Q: What is the starting design, and how does it sit on its target?

The target is a PadR N-terminal domain-containing transcription regulator from unclassified Candidatus Bathyarchaeota: MLLVKWELLEERIVARHVKTFLDIVVLAMLNGKPMYGYKLIAAIHKEFGVLLSPGSLYPLLHSLEDNTLIESRFNGGKIVYAVTLKGKKKFQNVFTAYKTAMRKMENFIKVHGEDSS

The starting binder is an antibody Fv: VH: DVQLQESGPSLVKPSQTLSLTCSVTGDSDSDGMMSWIRKFPGNRLEYMGFVLDEDIKKYNPSLKSRISITRDTSKNQYYLDLNSVTTEDTATYYCANEEVFYWGQGTLVTVSA VL: DIVLTQSPATLSVTPGNSVSLSCRASQSIGNSLHWYQQKSHESPRLLIKYATQRDSGIPSRFSGSGSGTDFTLSINSVETEDFGMYFCQQSSTVITTFGGGTKLEIK

Predicted starting complex, target first:
């Protein structure tokens, strides 16, 4: 274990969370409205302070489209992404699973993080 | 179809600021993410940075605080300012769009006394 | 920074023969590697995006392979218009990096 890695842990929690669950984040944003890819990068940065590279975002967008969870169309020479009906249903199920997992993690940390005196 | 065209001086003196413009044409909407890249003599490429909007910018640390990239959406133009240039900044400068997939024609800038 | 090492630096080939160009990343970049061609006095031209996806209008003699750290651009039956510089670029980081290039020249 390197001290430099541990010193960065607090500062990187949000970025790690967003990047690990980027599929959920993207589906949530597109569930609100159709968006261009660069607008997703901008919106995620404004919401979380996390600046994604194109190589992090665009492969995910392609994968979501290949699985018919989102669709794309040209609009004025740009690609607009929108969530499909299948994507909306999938998002609701994944969000429920995410909430359950996060509650379990938080409870585990609370139990083991308390003083035993 | 989107076209990118760099413009600006071809000769700049040491210690001055290099200022370049990238004009975007071929579509009524400006692109959201614009990058600047330069190619040195000897064919080495360096990614300089990008602007996504007025508040979302990132610069290559190798340029320290000498670089500024800005945009004017009303003109569909993007700008590069590089301060305190030296002869080592002699290069062909390109603007590029979306992960550097579409590049402008490039403009050669020579820094010479 | 992610360093991309291209090899060989220069590759001499007789038209009609096939070649492979290597790009190796200092750490895993998944499939976020792109290949460009640049001829004298021209802008870089995208050949392959995301390691394997040929860009629209690129001849089928160009192909890309690899993932993670080791990537290859293959040119089947090199033609005279293929001579020039070839660069790889990674986009897994916000500030991207390029390889040093491979010069493809006539033998």
């Amino acid at each position: 274990m390197l001290l430099v890695k541990w010193e960065l842990l607090e500062e990187r929690i949000v970025a790690r969370h967003v990047k690990t669950f980027l599929d959920i984040v993207v589906l949530a944003m597109l569930n609100g409205k159709p968006m261009y890819g660069y607008k997703l990068i901008a919106a995620i940065h404004k919401e979380f302070g996390v600046l994604l590279s194109p190589g992090s975002l665009y492969p995910l967008l392609h994968s979501l489209e290949d699985n018919t969870l989102i669709e794309s169309r040209f609009n004025g020479g740009k690609i607009v992404y929108a969530v499909t009906l299948k994507g909306k249903k999938k998002f609701q199920n994944v969000f429920t699973a995410y909430k359950t997992a996060m509650r379990k993690m938080e409870n585990f940390i609370k139990v083991h993080g308390e003083d035993s005196s | 179809d989107v076209q990118l065209q760099e413009s600006g001086p071809s000769l700049v003196k040491p210690s001055q600021t290099l200022s370049l413009t990238c004009s975007v044409t071929g579509d009524s909407d400006s692109d959201g993410m614009m990058s600047w890249i330069r190619k040195f003599p000897g064919n080495r490429l360096e990614y300089m940075g990008f602007v996504l909007d007025e508040d979302i910018k990132k610069y290559n640390p190798s340029l320290k605080s000498r670089i500024s990239i800005t945009r004017d959406t009303s003109k569909n133009q993007y700008y590069l300012d590089l301060n305190s240039v030296t002869t080592e900044d002699t290069a062909t400068y390109y603007c590029a769009n979306e992960e550097v997939f579409y590049w402008g024609q490039g403009t050669l800038v020579t820094v010479s006394a | 920074d992610i360093v991309l090492t291209q090899s060989p630096a220069t590759l001499s080939v007789t038209p009609g023969n096939s070649v492979s160009l290597s790009c190796r990343a200092s750490q895993s970049i998944g499939n976020s590697l792109h290949w460009y061609q640049q001829k004298s006095h021209e802008s870089p031209r995208l050949l392959i995006k995301y390691a394997t996806q040929r860009d629209s209008g690129i001849p089928s003699r160009f192909s890309g392979s690899g993932s993670g750290t080791d990537f290859t651009l293959s040119i089947n039956s090199v033609e005279t218009e293929d001579f020039g510089m070839y660069f790889c670029q990674q986009s897994s980081t916000v500030i991207t990096t390029f390889g040093g290039g491979t010069k493809l020249e006539i033998k």

A: Nothing here is measured; both the structures and the outcomes are computed predictions. Numbering runs sequentially along each chain, without an antibody scheme.

Heavy-chain M33 in CDR-H1 rests on target P54. In CDR-H2, heavy-chain F50 meets target L51, while heavy-chain L52 and I56 cover the target's helical Y38, I41, A42 and H45. In CDR-L3, the backbones of light-chain S91 and S92 hydrogen-bond to target S53, and light-chain V94 lies against target L51 and S53. Light-chain S32 and S91 bond to the backbone of target G55, and light-chain Y50 sits on target P59.

Q: What verdict would you give heavy-chain S30N in the first round?

A: Neutral; predicted binding is about flat. Serine and asparagine at this CDR-H1 position both only graze target K78, so there is probably little to gain or lose. The starting design remains the baseline.

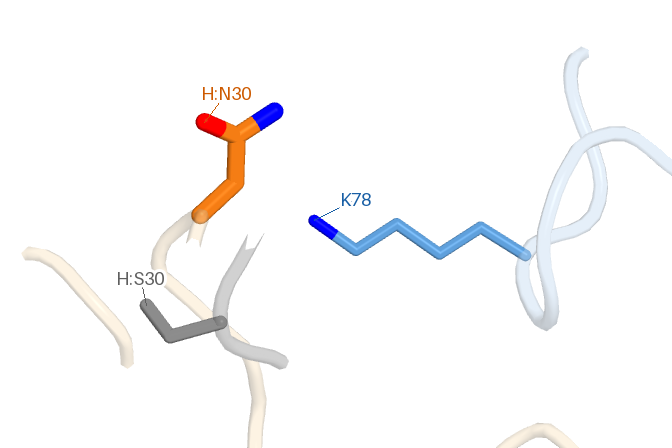
Heavy-chain S30N beside target K78, with the old side chain gray, the new one orange and the target blue. Throughout, dashed lines are the polar contacts of just the one model drawn; the text goes by what most predictions agree on, which may be fewer bonds.

Q: Does light-chain S91N sacrifice binding strength?

A: No, predicted strength improves, and the replacement joins the baseline. This CDR-L3 residue keeps its backbone hydrogen bonds to target S53 and G55, so its own contacts don't explain the gain. Elsewhere, heavy-chain D31 acquires a salt bridge with target K78, which may contribute.

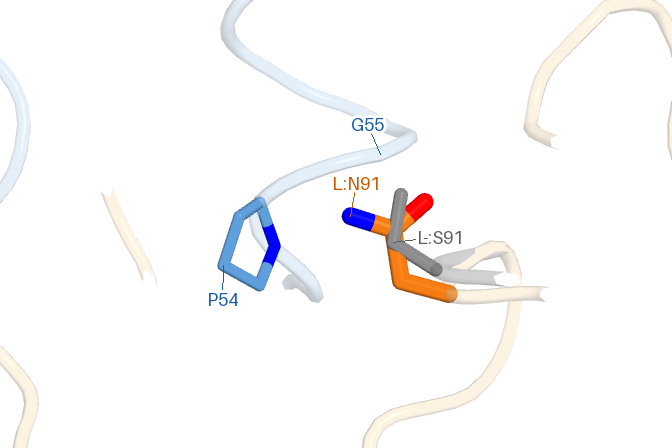
Light-chain S91N with target P54 and G55.

Q: Should I worry about pairing heavy-chain E99L with light-chain T93Q, or not?

A: You should; binding is predicted to worsen, and neither is kept. In CDR-H3, the glutamate lies against target Y38 and Y58, whereas leucine meets target P54 and Y58. Heavy-chain D29 also loses touch with target K78. The light-chain position, in CDR-L3, only brushes target S53 either way. Leaving target Y38 may be costly, but this round alone cannot separate the replacements.

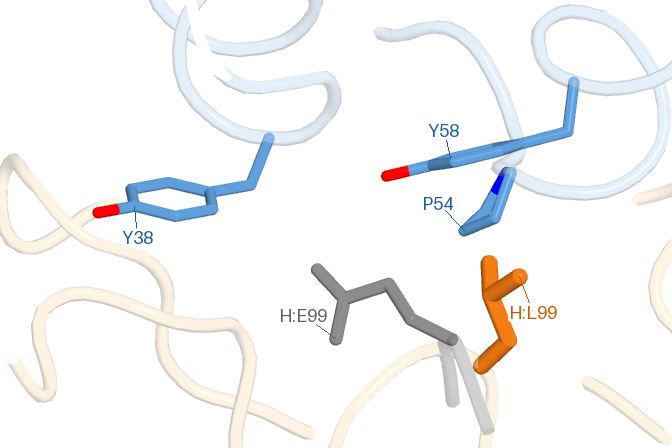
Heavy-chain E99L with target Y38, P54 and Y58.

Q: What does light-chain T93Q alone do to the strength of the complex?

A: Nothing notable in the prediction, so the baseline stays. Glutamine skims target S53 as threonine does, and a new hydrogen bond from the backbone of light-chain S92 to target S56 brings no clear benefit. That points to heavy-chain E99L as the likelier cause of the previous decline.

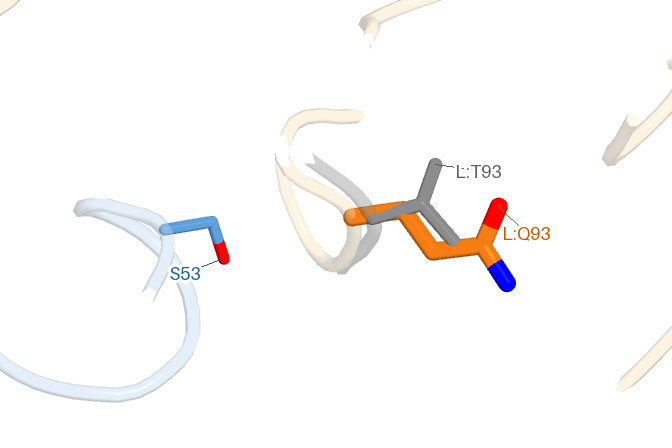
Light-chain T93Q beside target S53.

Q: Is binding lost with heavy-chain D31Y and E54Q together?

A: No, it's predicted to be preserved. In CDR-H1, the aspartate touches target Y38 and forms a salt bridge with target K78, while tyrosine hardly reaches that lysine. In CDR-H2, the glutamate's salt bridge with target K46 gives way to a faint contact between glutamine and target A42. These charge pairs may be worth little, as is common where water competes for them. Neither replacement is kept.

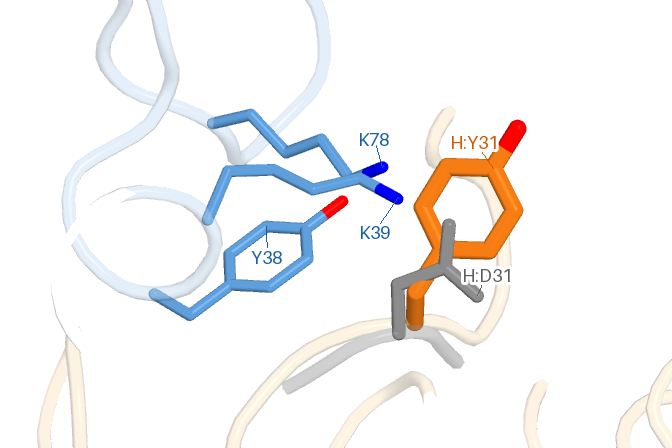
Heavy-chain D31Y with target Y38, K39 and K78.

Q: Rate light-chain S32Y: helps, hurts, or neutral?

A: It hurts predicted binding badly and is dropped. The CDR-L1 serine hydrogen-bonds to the backbone of target G55. With tyrosine, the model finds no reliable binding arrangement, so there are no new contacts to interpret. A plausible reason is that the ring cannot fit so close to the target's backbone.

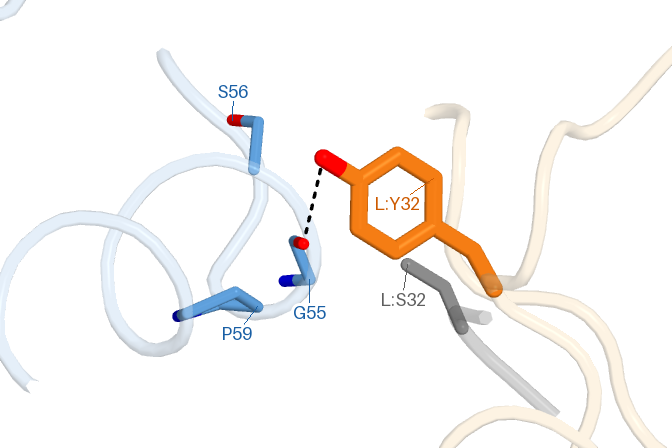
Light-chain S32Y with target G55, S56 and P59.

Q: What is your verdict on heavy-chain F50H with light-chain Y50D?

A: Strongly unfavourable; predicted binding falls a long way. The heavy-chain phenylalanine leans on target L51, but histidine holds no lasting contact. In CDR-L2, tyrosine covers target P59, whereas aspartate only skirts target P59 and H62. Heavy-chain D31 also moves its salt bridge from target K78 to K39, while its backbone bonds to target K78.

Putting more polar side chains against leucine and proline probably sacrifices hydrophobic packing, though the blame cannot be divided between them. The baseline stands.

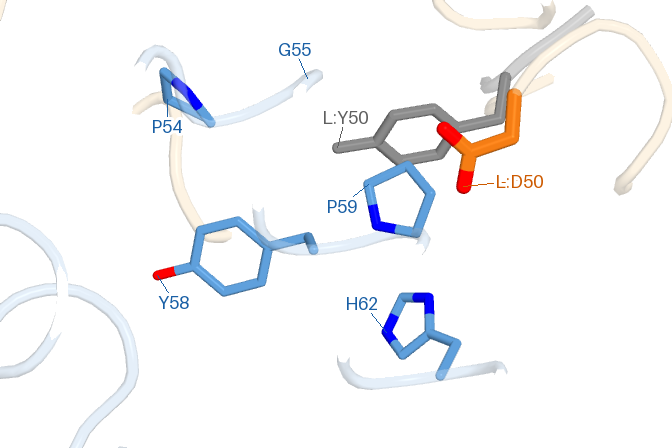
Light-chain Y50D with target residues including Y58, P59 and H62.

Q: Does heavy-chain D31F cost any binding strength?

A: No, modelled strength is preserved, though the replacement isn't adopted. Phenylalanine gives up the salt bridge to target K78 and only grazes target Y38. Heavy-chain D29 and I56 also lose contact with target K78 and L51, respectively. As with tyrosine here, the aspartate seems dispensable.

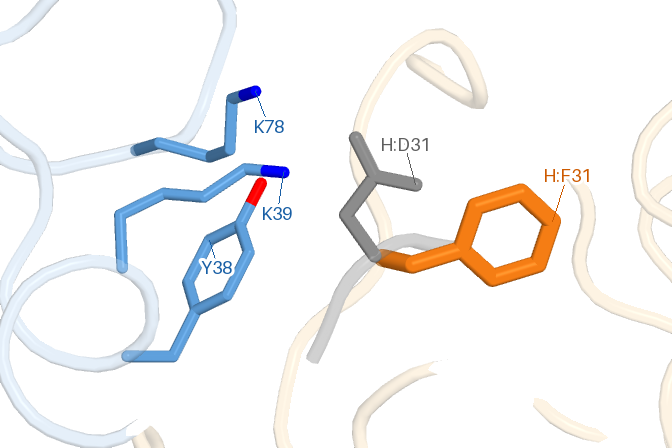
Heavy-chain D31F with target Y38, K39 and K78.

Q: Should I worry about what heavy-chain G32N does to binding?

A: No, it's predicted to leave binding much as it is. The CDR-H1 glycine scarcely meets target Y38, while asparagine hydrogen-bonds to target K78. Heavy-chain D29 gains a hydrogen bond to target Y38, and heavy-chain D31 trades its salt bridge with target K78 for one with target K39 plus a backbone bond to target K78. The added bonds may merely repay the cost of shedding water. Glycine stays.

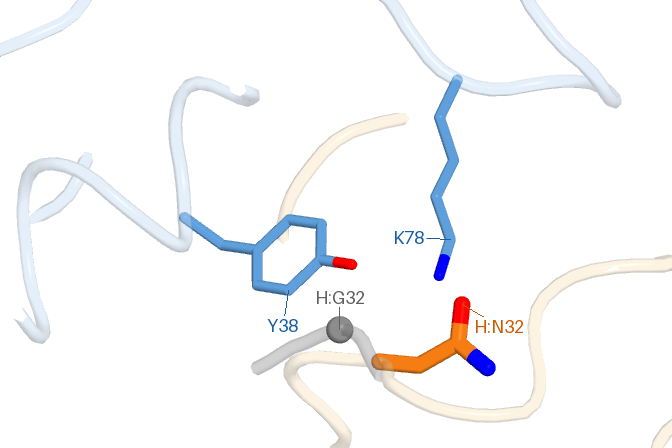
Heavy-chain G32N with target Y38 and K78.

Q: What does light-chain V94L do to the strength of the complex?

A: Nothing notable is predicted, so valine remains in CDR-L3. Leucine adds target L52 to the existing contacts with target L51 and S53, but heavy-chain F50 comes away from target L51, so the packing changes may cancel. The salt bridge from heavy-chain D31 again shifts from target K78 to K39.

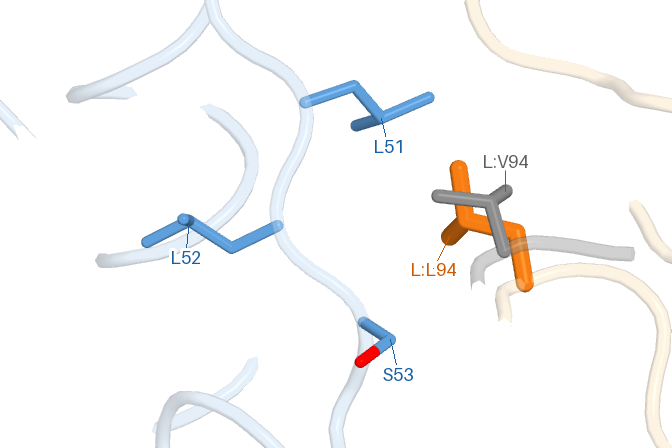
Light-chain V94L with target L51, L52 and S53.

Q: Is binding lost with heavy-chain M33W and light-chain S32A?

A: No, predicted binding gains, and both enter the baseline. Tryptophan keeps methionine's contact with target P54 and also reaches target I41. Alanine gives up serine's hydrogen bond but nestles against target G55. Nearby, light-chain N31 meets target P59, and heavy-chain F50 leaves target L51. Heavy-chain D31 switches its salt bridge to target K39 and holds target K78 through its backbone instead.

The broad ring plausibly fills a hydrophobic patch while alanine suits a tight spot, but neither is tested alone, so the credit belongs to the pair.

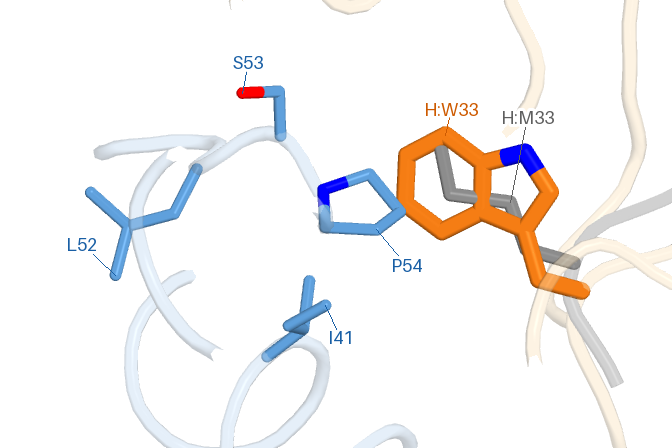
Heavy-chain M33W with target I41, L52, S53 and P54.

Q: How would you rate light-chain S92Q: helpful, harmful or neutral?

A: Neutral in the prediction, and it isn't carried forward. This CDR-L3 residue keeps its backbone hydrogen bond to target S53 but loses the one to target S56. Heavy-chain E99 also loses a bond to the backbone of target Y38, and light-chain N31 leaves target P59. Working through the backbone may make this position tolerant of a different side chain.

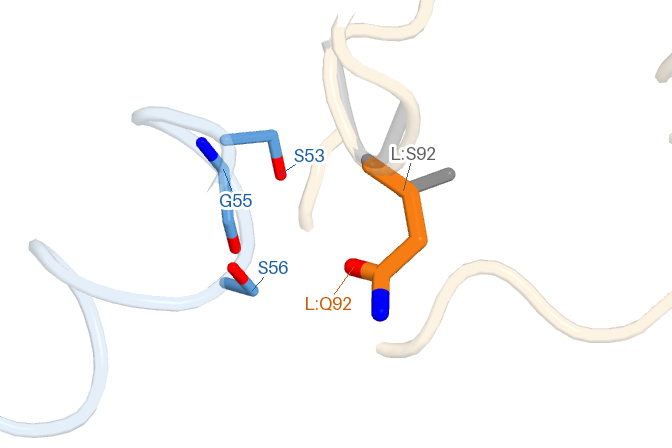
Light-chain S92Q with target S53, G55 and S56.

Q: What verdict would you give heavy-chain D53G?

A: Favourable; predicted binding goes up, giving a new baseline. The CDR-H2 aspartate only brushes target A42, and glycine has no stable contact, so the effect looks indirect. Heavy-chain W33 and E98 now press against target Y38, with the latter adding a backbone hydrogen bond to it. In exchange, heavy-chain D31 loses its contact with target Y38 and its backbone bond to target K78, and heavy-chain E99 loses its bond to the backbone of target Y38. Glycine's flexibility may let the loops settle better around that tyrosine.

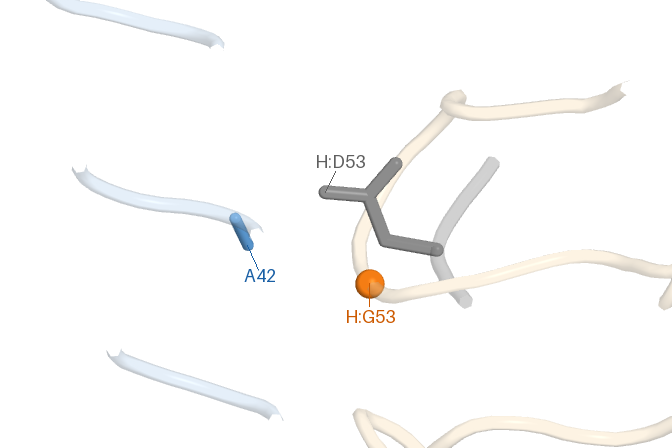
Heavy-chain D53G beside target A42.

Q: Does light-chain I29V sacrifice binding strength?

A: No, strength is expected to hold about level. Neither residue at this CDR-L1 position makes a consistent target contact, which may be why trimming it matters little. Heavy-chain L52 and E99 lose their packing against target A42 and Y38, respectively, without a clear penalty. The baseline keeps isoleucine.

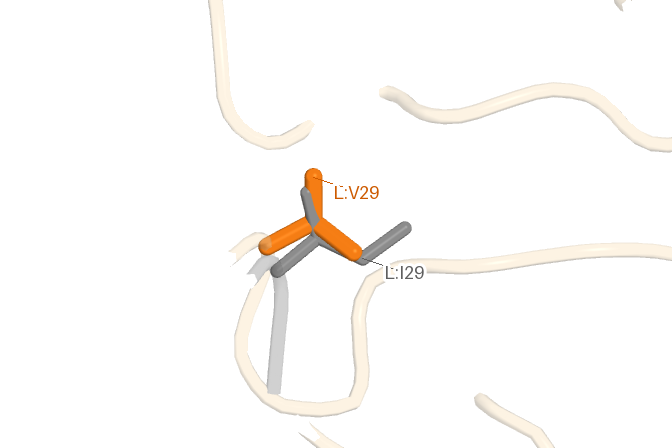
Light-chain I29V, with no target residue close enough to be drawn.

Q: Is light-chain A32Q anything to worry about?

A: Yes, binding is predicted to worsen greatly, so alanine stays. Glutamine keeps the contact with target G55 and adds a hydrogen bond to its backbone, so the contacts alone don't explain the drop. Size is the likeliest reason: serine and alanine are accommodated here, while tyrosine and glutamine both fare far worse.

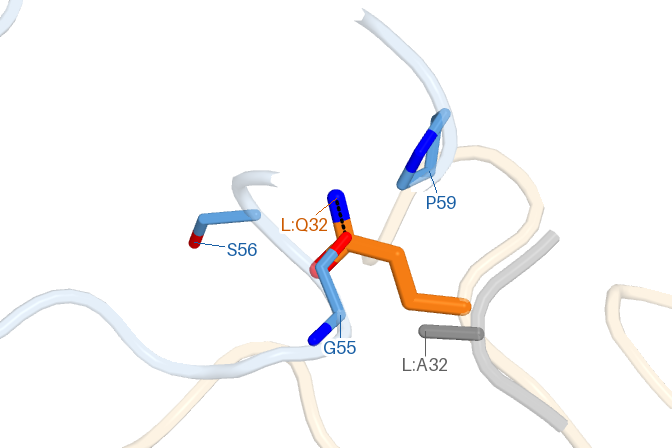
Light-chain A32Q with target G55, S56 and P59.

Q: Which design comes out best overall?

A: The one carrying heavy-chain M33W and D53G with light-chain S32A and S91N. It is predicted to bind far better than the start, and its interface is modelled with confidence.

Its sequence is: VH: DVQLQESGPSLVKPSQTLSLTCSVTGDSDSDGWMSWIRKFPGNRLEYMGFVLGEDIKKYNPSLKSRISITRDTSKNQYYLDLNSVTTEDTATYYCANEEVFYWGQGTLVTVSA VL: DIVLTQSPATLSVTPGNSVSLSCRASQSIGNALHWYQQKSHESPRLLIKYATQRDSGIPSRFSGSGSGTDFTLSINSVETEDFGMYFCQQNSTVITTFGGGTKLEIK

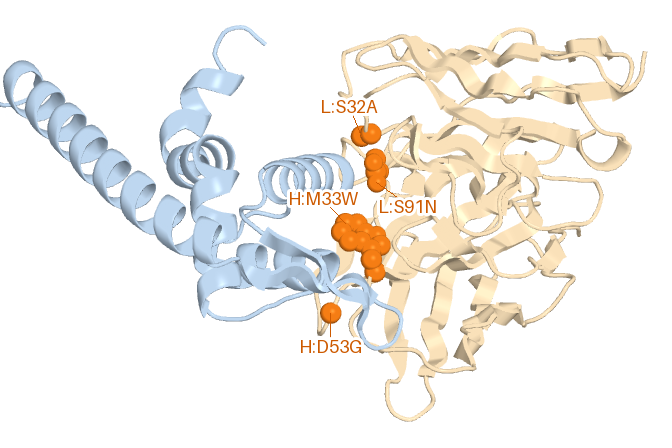
The whole final complex, with the target pale blue, the binder pale orange and the side chains that differ from the start as orange spheres.

Q: What does this target want from a binder?

A: The predictions favour hydrophobic cover for target Y38, I41, A42 and P54, supplied by heavy-chain W33, L52 and I56. Heavy-chain E98 and E99 also flank target Y38, and glycine at heavy-chain 53 seems to help indirectly. Along target S53 and G55, they favour backbone hydrogen bonds from light-chain 91 and 92, with asparagine preferred to serine at 91, and a small side chain at light-chain 32. Light-chain Y50 lays an aromatic ring against target Y58, P59 and H62, and either valine or leucine serves at light-chain 94.

Heavy-chain D29 and D31 pair with the target's lysines, but losing or rearranging salt bridges there need not change predicted binding. The predictions argue against bulk at light-chain 32, against making heavy-chain F50 and light-chain Y50 more polar together, and probably against leucine at heavy-chain 99.